Researcher: The target is a bacterial GxxExxY protein, and its site is a mostly helical surface mixing hydrophobic and charged residues. The binder is a nanobody, numbered sequentially rather than by an antibody scheme.

Target: MTENELSNKVIGVAIELHRVLGPGLLESAYENALAYELREIGLNVMQQVPMPFIYKEVKLDVGYRIDLLIEDKILIEVKSVEALAPVHFAQVLTYLNLSDLKLGLLLNFNTKLLKDGIHRVINNL

Starting nanobody: QLQLVESGGGLVQAGGSMRLSCAASRNDGSISGGWHRQAPGKQRELVAKILGELPYYADSVKGRFTISRDNTKNTVYLQMNSLKVEDTAVYYCAAVYLEGLIEYWGQGTQVTVSS

A model of the two together, with the target as the first chain:
């Protein structure tokens, strides 16, 4: 399954999950529910994946965590905030670079319609 | 405590159709509903689920089974068409609630498909 096919499947689940739950929940509620629903349809989901920081060839665990990693191909950052800031996009791009992944999804569930909170972040050529 | 009650099971000839219903005792804010089945000597398997309006089907039933939900009746339906002997099983409905991702299960209803 390509990154685009996988992301479309994930986005479809996320949209319906948001329709059922509505805005205003904690990020962890959306993260856990999304992970649950994706696993139920047979996808491999890892949560809170450590992202090492490399300094002078040393890998340090400084607390960076990918919220969701789907099929080892796409990463997801879950937000429940009034508005996204540039730092949120920069963090996703940093995770993509460090994990050597091409596509990330930044999902802000604190929106009236999830489609307005979906952002693709691409790490490519 | 939420109770799920299945109905609609029974005996049907191969090629026939049957509709299962799963009624919830009250609206509890469940996020998804679904159907699982267990054939004799086999593990329970997911048949279909519905999240909001988004259905999912096991490969073995795609194109033959349709899941739907009537939120006004707190009921989830499974329409089973073109039934095969291999579909013979006890069918269980399930619902998932957000807080703790608690799964609620019905008592099961027997579906028997005769050749």
């Amino acid at each position: 399954m390509t990154e685009n096919e996988l992301s479309n499947k994930v986005i479809g689940v996320a949209i319906e999950l948001h329709r059922v739950l509505g805005p205003g929940l904690l990020e962890s509620a959306y993260e856990n529910a999304l992970a649950y629903e994706l696993r139920e349809i047979g996808l491999n989901v890892m949560q809170q994946v450590p992202m090492p920081f490399i300094y002078k060839e040393v890998k340090l665990d400084v607390g960076y965590r990918i919220d969701l990693l789907i099929e080892d191909k796409i990463l997801i950052e879950v937000k429940s905030v009034e508005a996204l800031a540039p730092v949120h996009f920069a963090q996703v791009l940093t995770y993509l670079n460090l994990s050597d992944l091409k596509l990330g999804l930044l999902l802000n569930f604190n929106t009236k319609l999830l489609k307005d909170g979906i952002h693709r972040v691409i790490n490519n050529l | 405590q939420l109770q799920l009650v299945e109905s609609g099971g029974g005996l049907v000839q191969a090629g026939g159709s049957m509709r299962l219903s799963c009624a919830a005792s009250r609206n509890d804010g469940s996020i998804s509903g679904g159907w699982h089945r267990q054939a004799p000597g086999k593990q329970r398997e997911l048949v279909a689920k519905i999240l909001g309006e988004l259905p999912y089907y096991a490969d073995s039933v795609k194109g033959r089974f349709t899941i739907s939900r009537d939120n006004t009746k707190n009921t989830v339906y499974l329409q089973m068409n073109s039934l095969k002997v291999e579909d013979t099983a006890v069918y269980y409905c399930a619902a998932v609630y957000l807080e703790g991702l608690i799964e609620y299960w019905g008592q099961g209803t027997q579906v028997t498909v005769s050749s």

Modeller: Every structure and effect here is computational, with each verdict coming from a predicted complex rather than an assay.

Researcher: The first candidate is G33I+V96F. Where do these replacements sit?

Modeller: Binder Gly33 in CDR1 has no steady contact, and Val96 in CDR3 rests against target Tyr36. The pair is predicted to strengthen binding and becomes the baseline, the design that subsequent candidates build on. Phe96 reaches target Ala33 as well as Tyr36, while Ile33 makes no lasting contact. The larger ring may cover the helix better, but neither replacement can be credited alone.

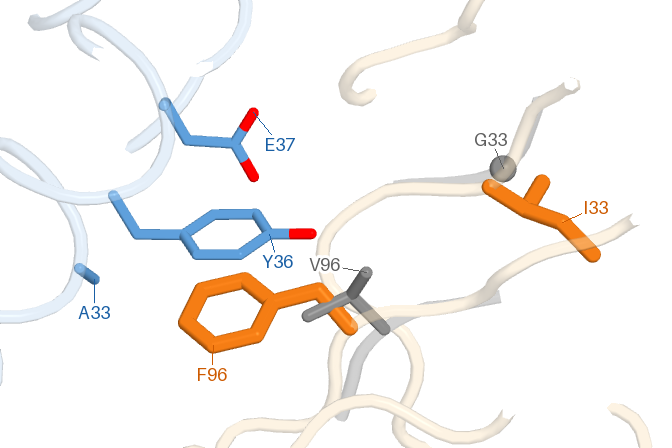
G33I+V96F near target Ala33, Tyr36 and Glu37, with old side chains gray, new ones orange and target residues blue. The close-ups each come from a single predicted structure, whose polar contacts are dashed; the discussion ignores those that don't recur across predictions.

Researcher: What about L51R, in CDR2?

Modeller: Leu51 nestles among target Val13, Glu16, Leu17 and Glu37. Arginine is predicted to weaken binding greatly, leaving no reliable pose. Its long, charged side chain probably suits this partly hydrophobic patch poorly.

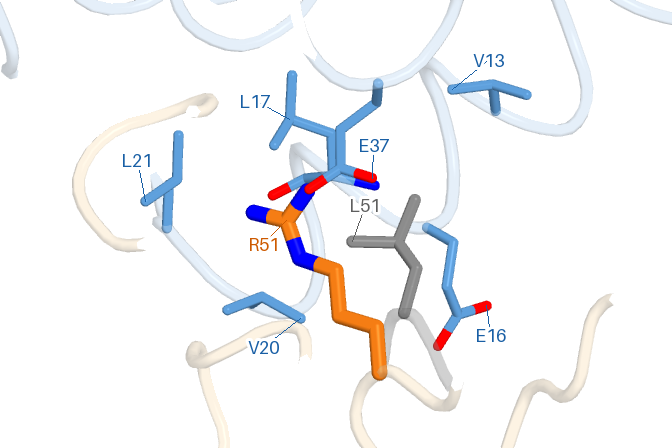
L51R overlaid on the baseline pose, near target Val13, Glu16, Leu17 and Glu37.

Researcher: And L51V, against those same target residues?

Modeller: The predicted effect is strongly negative, and the nanobody cannot be placed with confidence. Valine is hydrophobic but shorter and branched nearer the backbone, so leucine's reach and shape seem to matter.

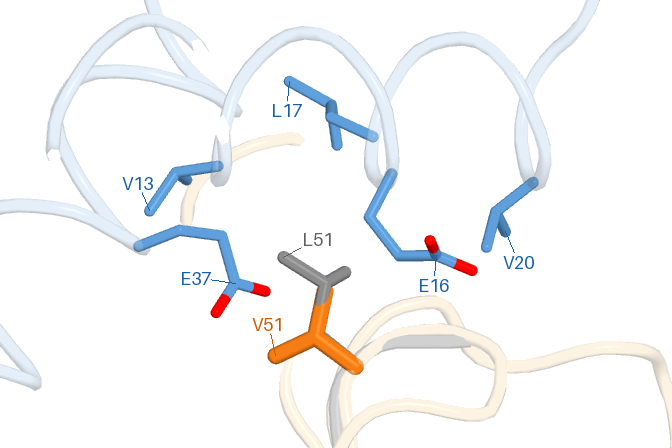
L51V overlaid on the baseline pose, near target Val13, Leu17 and Glu37.

Researcher: What does K49E do?

Modeller: Lys49 in CDR2 forms a salt bridge with target Glu37, hydrogen-bonds to its backbone and touches Glu40. Reversing the charge is predicted to impair binding severely. No dependable complex emerges, plausibly because the acidic side chains repel.

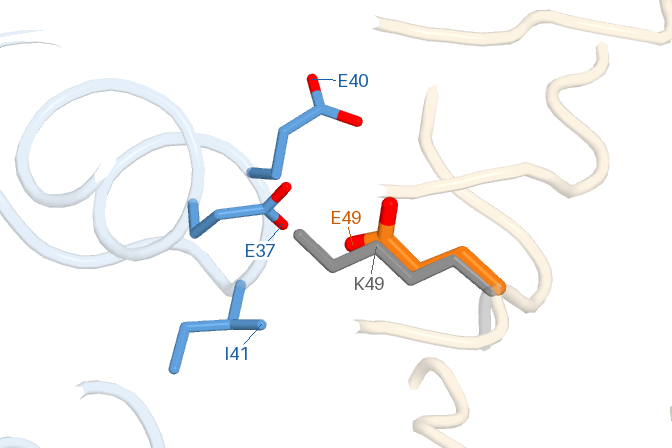
K49E overlaid on the baseline pose, near target Glu37, Glu40 and Ile41.

Researcher: How does D28F+L54Y fare?

Modeller: Asp28 in CDR1 has no steady partner, while Leu54 in CDR2 touches target Glu16. This candidate is predicted to diminish binding sharply. Its pose is uncertain, and the two effects cannot be separated.

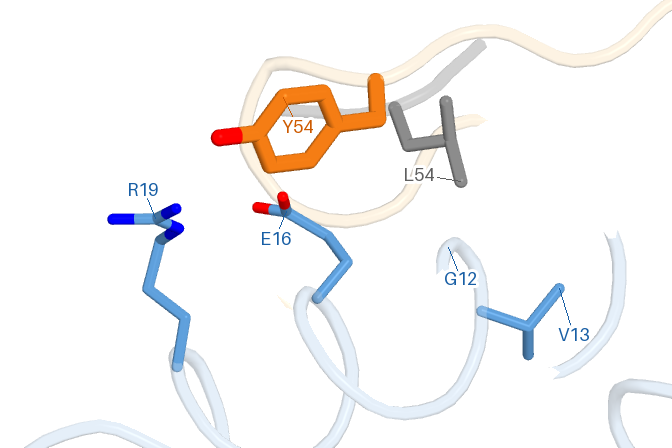
L54Y overlaid on the baseline pose, near target Val13, Glu16 and Arg19.

Researcher: And E53D?

Modeller: Glu53 in CDR2 makes a backbone hydrogen bond to target Glu16. Aspartate is predicted to weaken binding greatly, with no trustworthy pose. A backbone bond does not explain that, though the shorter side chain might hold its negative charge less comfortably near Glu16.

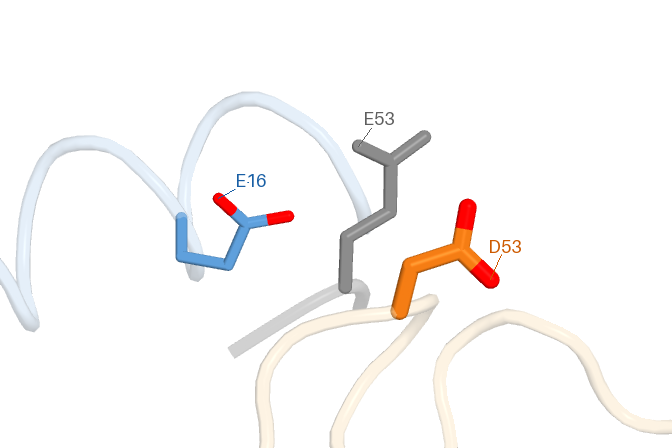
E53D overlaid on the baseline pose, beside target Glu16.

Researcher: What happens with P55L?

Modeller: Pro55 in CDR2 makes no steady target contact. The predicted effect is positive, so P55L joins the baseline. Leu55 also lacks a partner, but binder Lys49 gains a salt bridge with target Glu40 and loses its bond to the Glu37 backbone. Removing proline's constraint may let the loop settle differently.

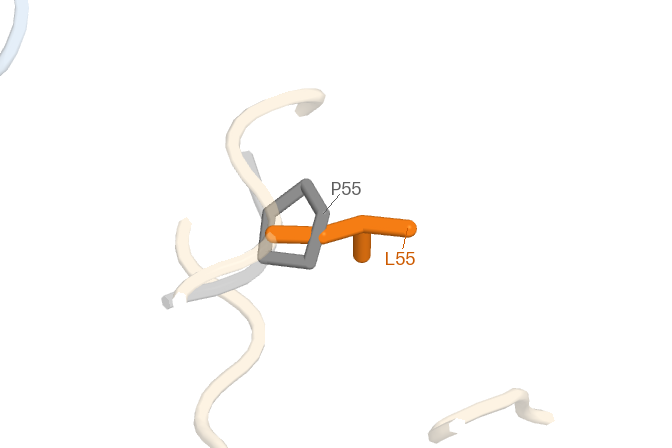
P55L, with no target residue close enough to draw.

Researcher: How about K49R?

Modeller: Lys49 now pairs with both target Glu37 and Glu40. Arginine is predicted to impair binding, so lysine stays. Arg49 keeps both salt bridges and adds packing and a hydrogen bond with target Tyr36, so the contacts do not explain the loss. Positive charge alone seems insufficient.

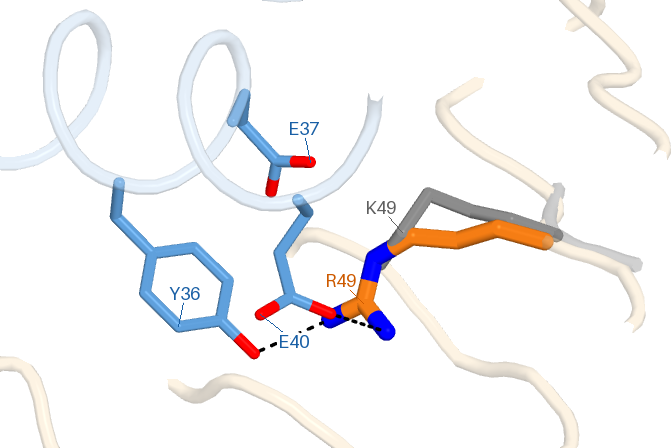
K49R near target Tyr36, Glu37 and Glu40.

Researcher: What does S30I do?

Modeller: Ser30 in CDR1 only grazes target Val20. Isoleucine is predicted to boost binding greatly and enters the baseline. It too just brushes Val20, and binder Leu98 loses contact with target Leu25, leaving the gain unexplained by contacts.

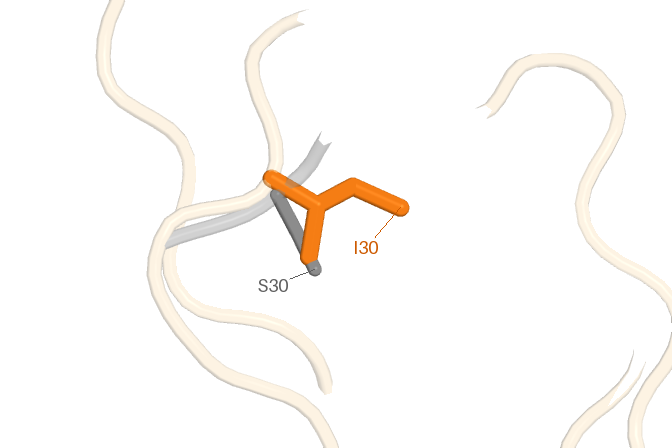
S30I, with no target residue near enough to show.

Researcher: And L54Y+E103R?

Modeller: Leu54 lies against target Val13 and Glu16. Binder Glu103 in CDR3 touches and hydrogen-bonds to target Tyr36, near the like-charged Glu40. Together the replacements are predicted to weaken binding, and neither is kept. Tyr54 retains its partners, while Arg103 keeps Tyr36 and gains a salt bridge with Glu40, so the contacts reveal no clear cause.

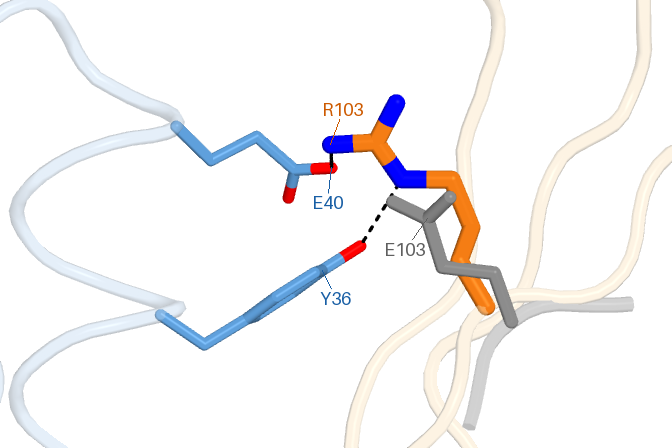
E103R near target Tyr36 and Glu40.

Researcher: What about D28F+L54Y on the current baseline?

Modeller: Binder Asp28 still has no steady partner, and Leu54 touches target Val13 and Glu16. Again the predicted effect is strongly negative. Phe28 finds no stable contact, and Tyr54 keeps Glu16 but loses Val13. Tyrosine may fit poorly, though losing Asp28 could also disturb CDR1.

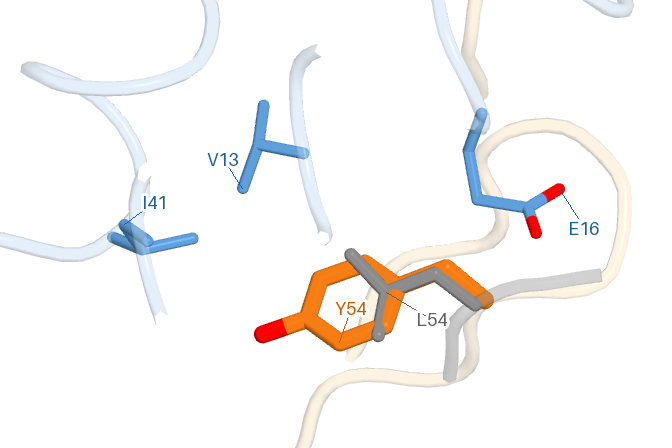
L54Y near target Val13, Glu16 and Ile41.

Researcher: How does S32R+L51K compare?

Modeller: Ser32 in CDR1 hydrogen-bonds to target Glu37, and binder Leu51 contacts target Glu16, Leu17 and Glu37. The pair is predicted to diminish binding drastically, with no convincing pose. Long, positive side chains may not fit here despite the acidic neighbours, although neither replacement is isolated.

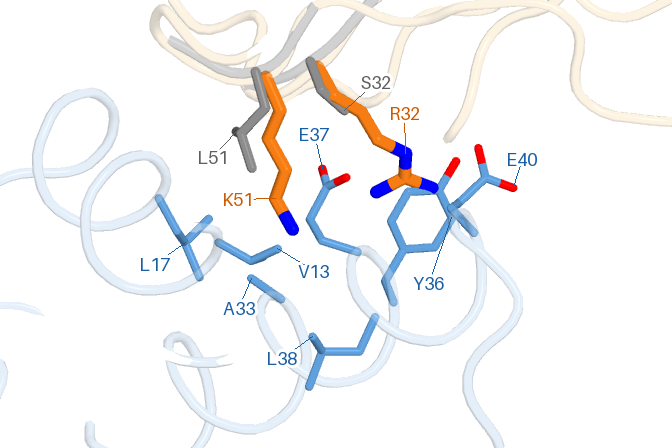
S32R+L51K overlaid on the baseline pose, near target Leu17, Tyr36 and Glu37.

Researcher: And S32M alone, replacing the serine that bonds to target Glu37?

Modeller: It is predicted to impair binding severely, and the binding geometry is unresolved. Methionine lacks the hydroxyl and needs more room, and either could matter.

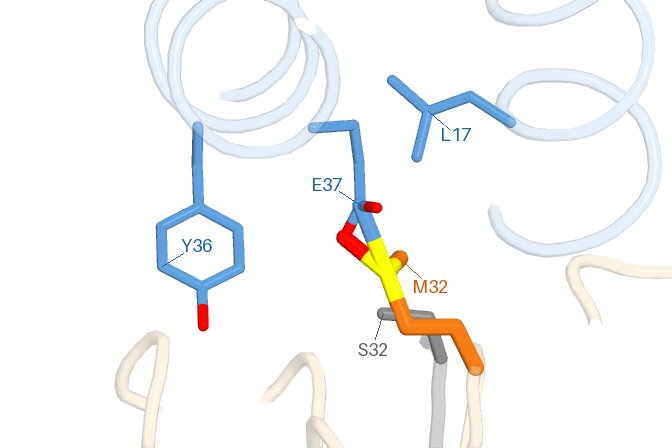
S32M near target Leu17, Tyr36 and Glu37.

Researcher: What about I31L?

Modeller: Ile31 in CDR1 leans on target Leu21. Leucine is predicted to weaken binding greatly. Yet it touches target Leu17, Val20, Leu21 and Glu37, so broader contact is no guarantee. Its different branching may shift the loop.

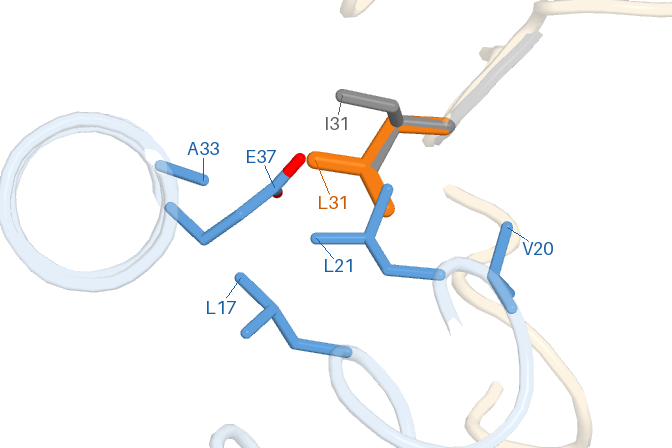
I31L near target Leu17, Val20, Leu21 and Glu37.

Researcher: What does E103R do by itself?

Modeller: Glu103 engages target Tyr36 and sits near Glu40. Predicted binding is essentially unchanged, so the baseline stands. Arg103 preserves the Tyr36 contacts and forms a salt bridge with Glu40, whose benefit may be offset by shedding water. This points to L54Y as the likely liability in L54Y+E103R.

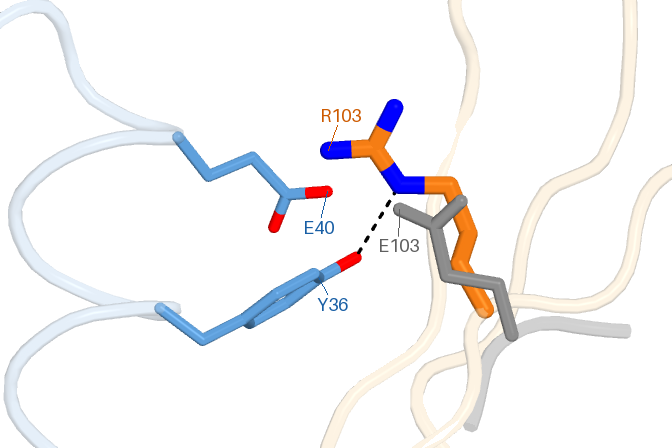
E103R beside target Tyr36 and Glu40.

Researcher: And S32K+Y56L?

Modeller: Ser32 bonds to target Glu37, and Tyr56 in CDR2 rests on target Ile41. The predicted effect is strongly negative, with no reliable placement. That fits a preference for serine at binder position 32, but losing the tyrosine ring may contribute.

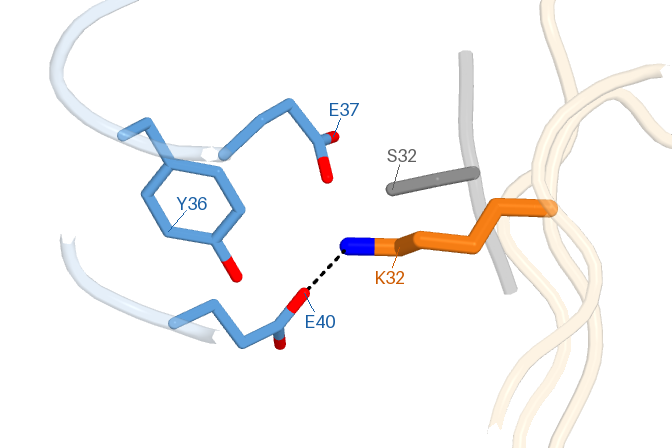
S32K near target Tyr36, Glu37 and Glu40.

Researcher: Which design ranks highest overall?

Modeller: The one carrying S30I+G33I+P55L+V96F. Its interface is confidently modelled, and it is predicted to bind far more strongly than the start.

Final nanobody: QLQLVESGGGLVQAGGSMRLSCAASRNDGIISIGWHRQAPGKQRELVAKILGELLYYADSVKGRFTISRDNTKNTVYLQMNSLKVEDTAVYYCAAFYLEGLIEYWGQGTQVTVSS

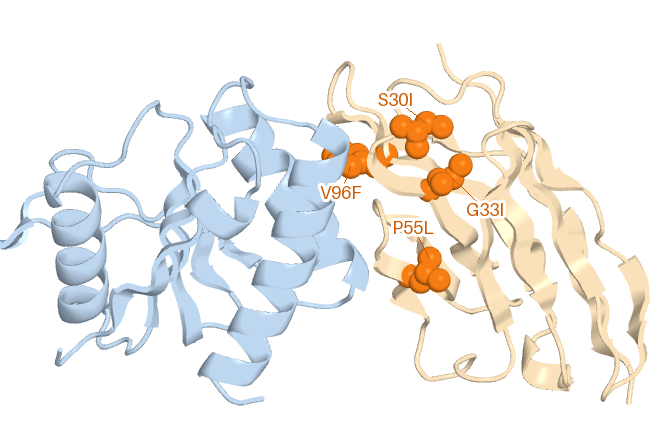
The whole final complex, target pale blue and binder pale orange, with side chains that differ from the start as orange spheres.

Researcher: What does this target want from a binder?

Modeller: The predictions favor specific partners for its acidic patch: a small hydrogen-bonding Ser32 for target Glu37, and Lys49 for target Glu37 and Glu40. Around these, they favor precisely shaped aliphatic side chains, with Ile31 on target Leu21, Leu51 on target Leu17, and Leu54 on target Val13. Binder Glu53 supplies a backbone bond to target Glu16 and is preferred over aspartate.

In the best design, aromatic Phe96 covers target Ala33 and Tyr36, and Tyr56 covers target Ile41, though neither ring's contribution is isolated. Binder Ile30 and Leu55 are favored despite little direct contact, while position 103 accepts glutamate or arginine.

The predictions argue against a negative charge at binder position 49, long side chains at 32, positive ones at 51 and probably tyrosine at 54. Even conservative replacements at 31, 49, 51 and 53 are expected to weaken binding.